The binder covers a mostly helical patch on a penicillinase repressor from Planctomycetia. Arginines and a histidine make one end positively charged, while small hydrophobic side chains, a glutamate and neighbouring strands form the other. Every structure and outcome here is computed, and no binding has been measured.

Target sequence: MSQQPELQITDAEWEVMLSVWEAKDQTAGEIIARVEPIRERSHRTVRTLLARLVEKGAVAVRVDGSRHLYSAAISRDECVRLAARSFTEQFFAGNLQSLLMHFVENETLSEKEVKELRQRLDERLTKKSQPKADQRTSRSSSTRRKKS

Starting binder, 93 residues: PPSRYALYLEAVDRYFDEDLVALYESSGDDNDEELDRLWDNAMDAYLDLFLFLRAHAGEYDGTEELDREYEAKARSYVQAVRAFLEYVRRRQQ

Each mutant is built on the incumbent, the best design so far, and compared with it. Mutated residues always belong to the binder, and the partners they touch belong to the target.

The first mutant pairs G28→E, at a loop residue grazing R44, with Y46→N, in helix 2, where tyrosine lies against E55 and hydrogen-bonds to it. It ranks worse and yields no reliable pose. Asparagine may be too short to replace the tyrosine.

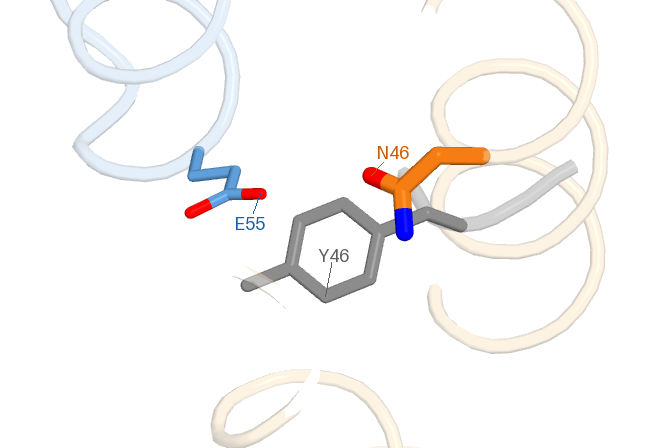
Y46→N is shown near target E55, with old side chains gray, new ones orange and target residues blue. These views use one predicted model apiece and draw its polar contacts as dashes; the discussion ignores those that don't recur across predictions.

Next come D36→W, D44→M and F50→R, all in helix 2. D36 hydrogen-bonds to H43 and forms a salt bridge with R44, D44 rests on H68, and F50 on E55. The mutant is predicted to be strongly deleterious. Its placement is uncertain, but removing two acids and adding an arginine plausibly suits this positive surface poorly.

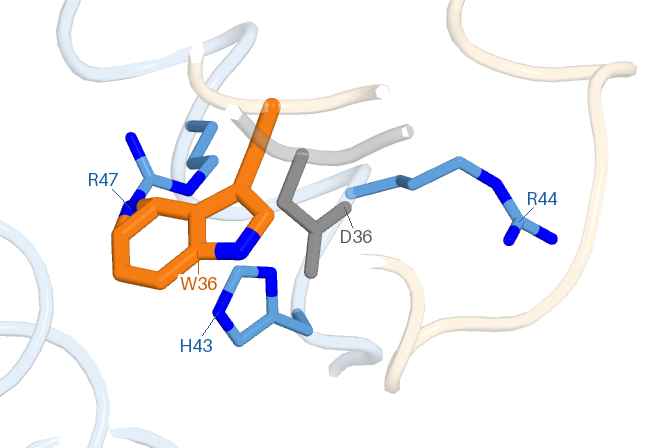
D36→W is shown with target H43, R44 and R47.

V21→L and E25→L alter helix 1 residues that touch T48, the glutamate also through a hydrogen bond, while G28→D revisits the loop near R44. The calculation disfavors the set. L21 stays on T48, L25 turns to R44, and D28 finds no steady partner. The lost hydrogen bond may contribute.

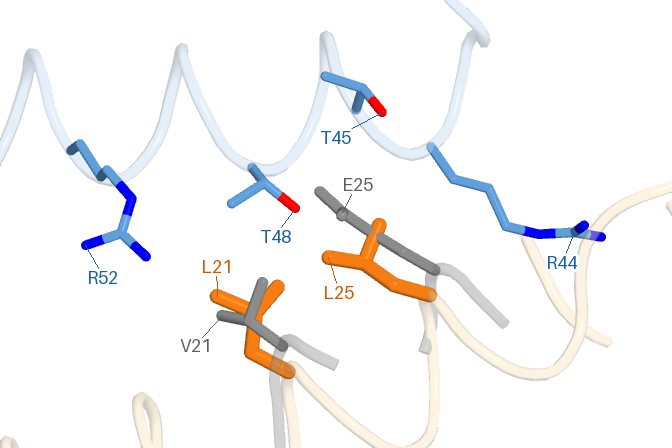
E25→L and V21→L are shown with target R44, T45, T48 and R52.

In helix 2, D40 pairs with R47, D44 meets H68, and L51 brushes V54. Combining D40→K, D44→N and L51→W is predicted to weaken binding greatly. No dependable pose emerges, though lysine would be expected to repel the arginine that aspartate attracts.

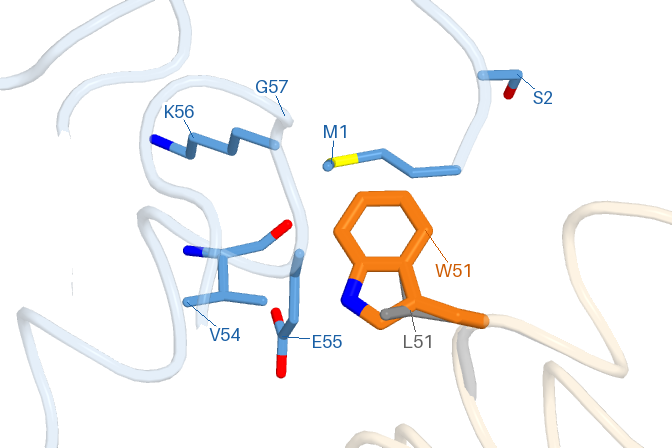
L51→W, laid onto the earlier pose, is shown near target V54, E55, K56 and G57.

S27→D changes a helix 1 residue at the fringe of R44, and D40→Y replaces the salt-bridge partner of R47. This mutant ranks worse. With the pose unresolved, losing the charge pair is only a possible cause.

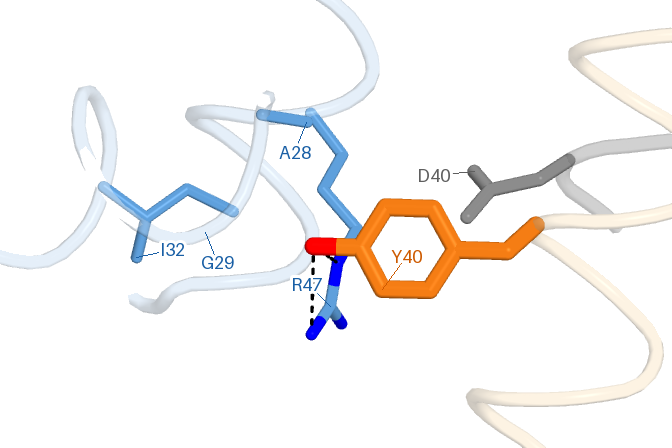
D40→Y is shown with target A28, G29, I32 and R47.

D32→E lengthens a loop residue that skims R44, while L47→V shortens a helix 2 residue seated on A51 and V54. The pair is predicted to be deleterious and cannot be placed reliably. Valine may leave that hydrophobic patch underfilled.

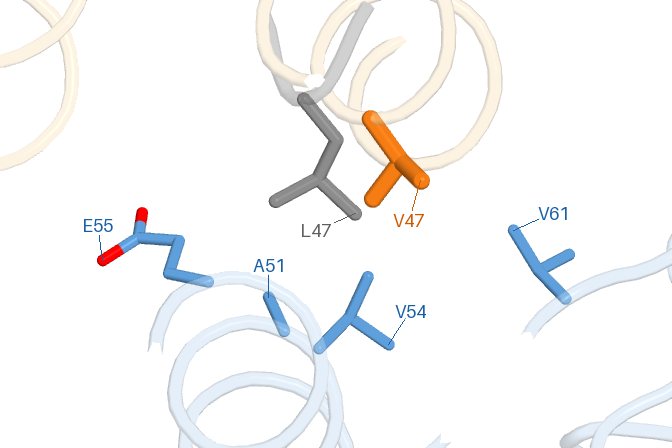
L47→V is shown with target A51, V54, E55 and V61.

V21→I enlarges a contact with T48, and S27→N and L35→I, in helices 1 and 2, change residues that hardly reach R44. The result ranks worse. I21 keeps T48, but N27 and I35 have no steady contacts, and binder L47 leaves target A51. A thinner interface may explain the decline.

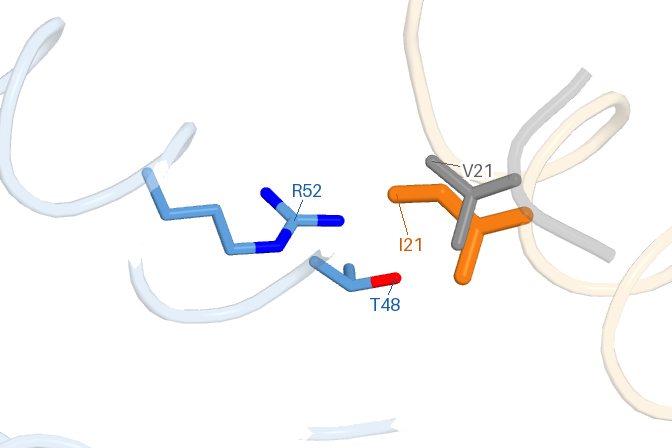
V21→I is shown with target T48 and R52.

A11→E, at a helix 1 position with no steady partner, accompanies S27→L, at the edge of R44. Together they are predicted to strengthen binding, and the mutant becomes the incumbent. L27 hydrogen-bonds to R44 through backbone, binder D29 settles on S42, and binder D36 gains a salt bridge with R47. E11 remains out of contact. Better seating around the arginines is a likely reason, though neither mutation is tested alone.

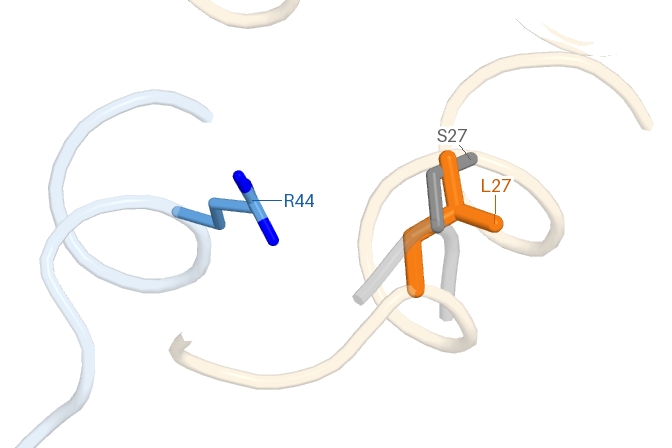
S27→L is shown with target R44.

D17→F replaces a helix 1 acid close to the like-charged E55. With it come Y24→F, whose tyrosine touches R44, R47 and T48, and D40→T, at the salt bridge with R47. The combination is predicted to be neutral, so the incumbent stays. F17 spreads over A51, R52 and E55, but F24 keeps only R44, and T40 scarcely reaches R47. New packing and relieved repulsion may offset the losses.

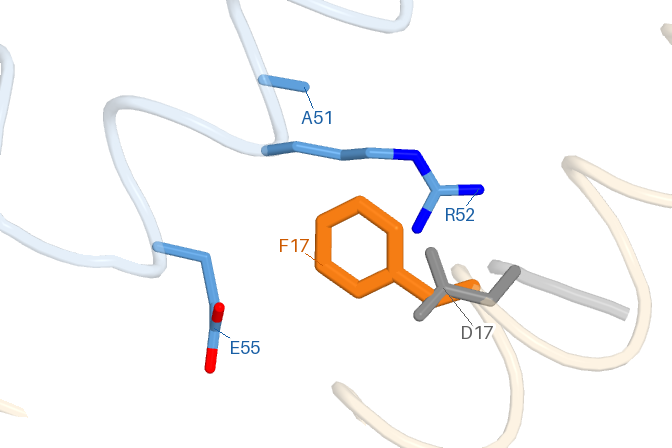
D17→F is shown with target A51, R52 and E55.

V21→H, D29→T and L47→I change residues resting, respectively, on T48, on S42 from the loop, and on A51 and V54. The calculation favors this mutant, and all three mutations are carried forward. H21 largely withdraws from T48, T29 keeps S42, and I47 adds Y70 to its partners. Binder L35 and W39 also gain packing against R44. Isoleucine may fit the patch better, having the bulk that valine lacks, but the credit cannot be divided.

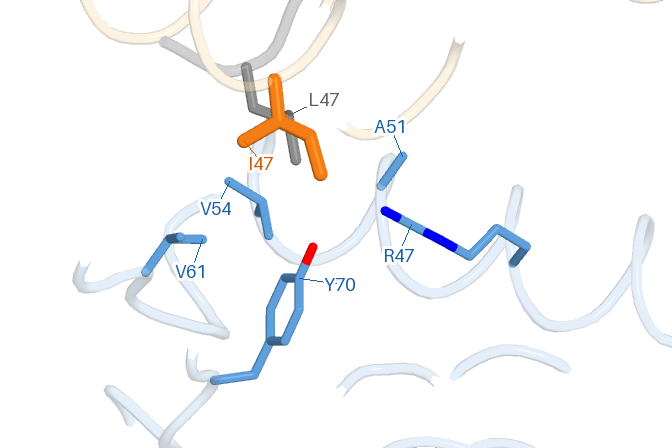
L47→I is shown with target R47, A51, V54, V61 and Y70.

In this incumbent, loop residue D30 forms a salt bridge with R44, D44 pairs with R47 and touches H68, and L51 lies on V54 and V61. Introducing D30→E, D44→G and L51→M ranks far worse. The pose shifts, both salt bridges vanish, and M51 loses V61. Binder W39 also gives up its hydrogen bond to T48. Glycine, which offers no charge and tends to loosen helices, is one suspect.

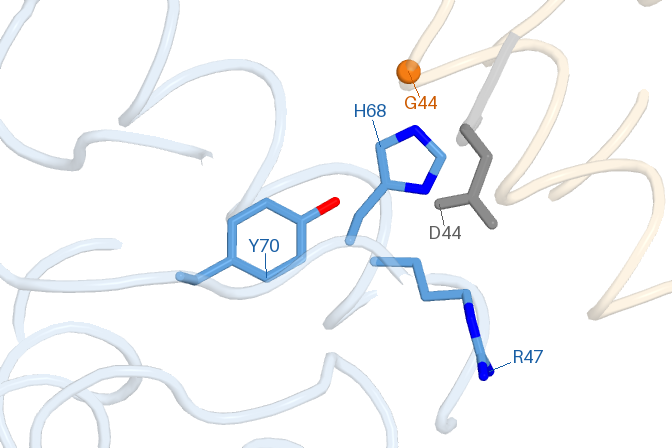
D44→G is shown with target R47, H68 and Y70.

Y46→R replaces the tyrosine bonded to E55, and L51→F enlarges the leucine on V54 and V61. The predicted effect is strongly deleterious. R46 does form a salt bridge with E55, but the binder shifts, F51 makes only glancing contacts, and binder W39 loses its packing on R44 and R47. An added charge pair apparently cannot make up for disturbed packing.

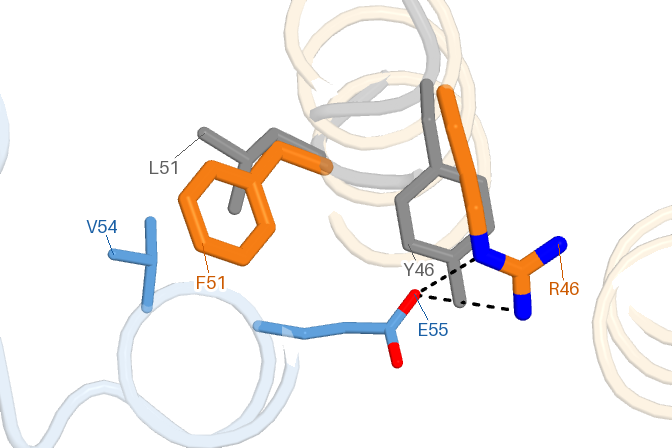
L51→F and Y46→R are shown near target V54 and E55, with the old binder laid onto the new pose.

T29→A trims the loop residue on S42, while F50→W enlarges the ring on E55. This mutant is heavily disfavored. Both positions keep their partners, so their own contacts explain little. Elsewhere, binder L35 and W39 lose packing on R44, hinting that the effect spreads along helix 2.

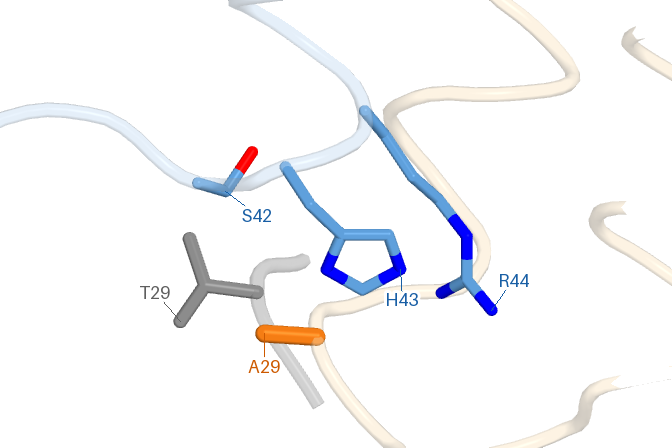
T29→A is shown with target S42, H43 and R44.

F16→L alters a helix 1 residue lightly touching T48, R52 and E55. It comes with D44→E, at the contact with R47 and H68, and F50→Y, against E55. The mutant is predicted to weaken binding. L16 loses T48 and Y50 keeps E55, while E44 retains H68 without the salt bridge. The length of this acid may matter as well as its charge.

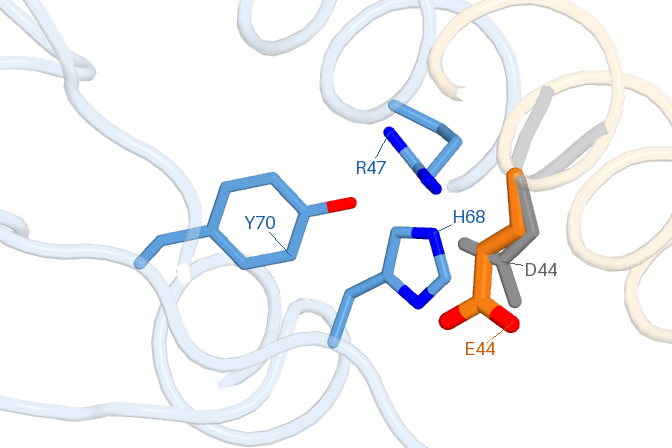
D44→E is shown with target R47, H68 and Y70.

S3→T, in a loop with no steady target contact, joins F16→Y, near T48, R52 and E55, and D30→E, at the salt bridge with R44. The set ranks worse. T3 stays out of contact, Y16 remains peripheral, E30 only grazes R44, and binder T29 leaves S42. The loop may accommodate glutamate poorly.

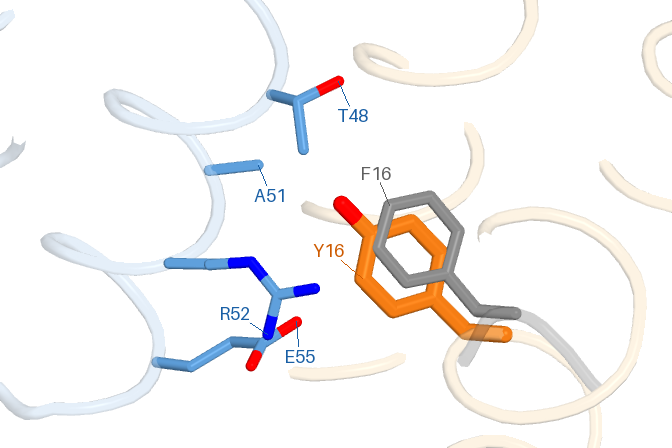
F16→Y is shown with target T48, A51, R52 and E55.

D30→R reverses the charge paired with R44, L35→A shrinks a side chain lying on that arginine, and V78→A changes a helix 3 residue with no steady partner. The mutant is predicted to be beneficial and becomes the incumbent. R30 merely skims the target from E40 to R44, A35 still touches R44, and A78 stays out of contact. Binder T29 now hydrogen-bonds to R44, including through backbone, and binder L23 packs against it. The salt bridge is thus dispensable here, perhaps because its neighbours rearrange around the arginine.

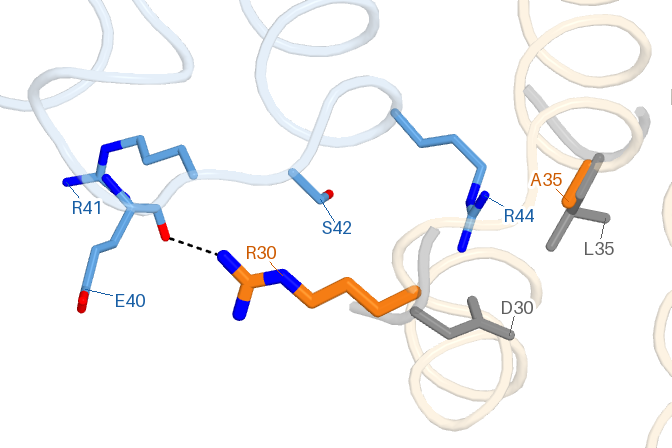
D30→R and L35→A are shown with target E40, R41, S42 and R44.

This mutant is the best overall, ranking far better than the start, with a confidently predicted interface. It carries A11→E, V21→H, S27→L, D29→T, D30→R, L35→A, L47→I and V78→A.

Final binder: PPSRYALYLEEVDRYFDEDLHALYESLGTRNDEEADRLWDNAMDAYIDLFLFLRAHAGEYDGTEELDREYEAKARSYAQAVRAFLEYVRRRQQ

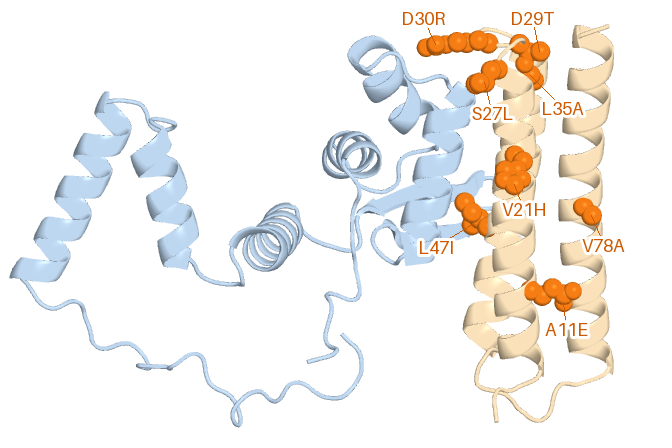
The final complex is shown with the target pale blue, the binder pale orange and side chains that differ from the start as orange spheres.

The predictions favor a binder whose second helix carries the interface. Its aspartates at 36, 40 and 44 meet target R44 and R47 and the nearby H43 and H68. Binder W39 lies against both arginines and hydrogen-bonds to target T48, while binder L23, T29 and A35 surround target R44 with packing and hydrogen bonds. At the other end, medium-sized aliphatic residues are favored: binder I47 covers target A51, V54, V61, H68 and Y70, and binder L51 touches V61. Binder F50 rests on target E55.

The calculation disfavors mutants that put tryptophan at binder position 36, lysine or tyrosine at 40, glutamate at 30 or valine at 47, as well as every mutant that replaces binder D44, Y46, F50 or L51. Because the mutations come in groups, these are cautions rather than verdicts on single residues.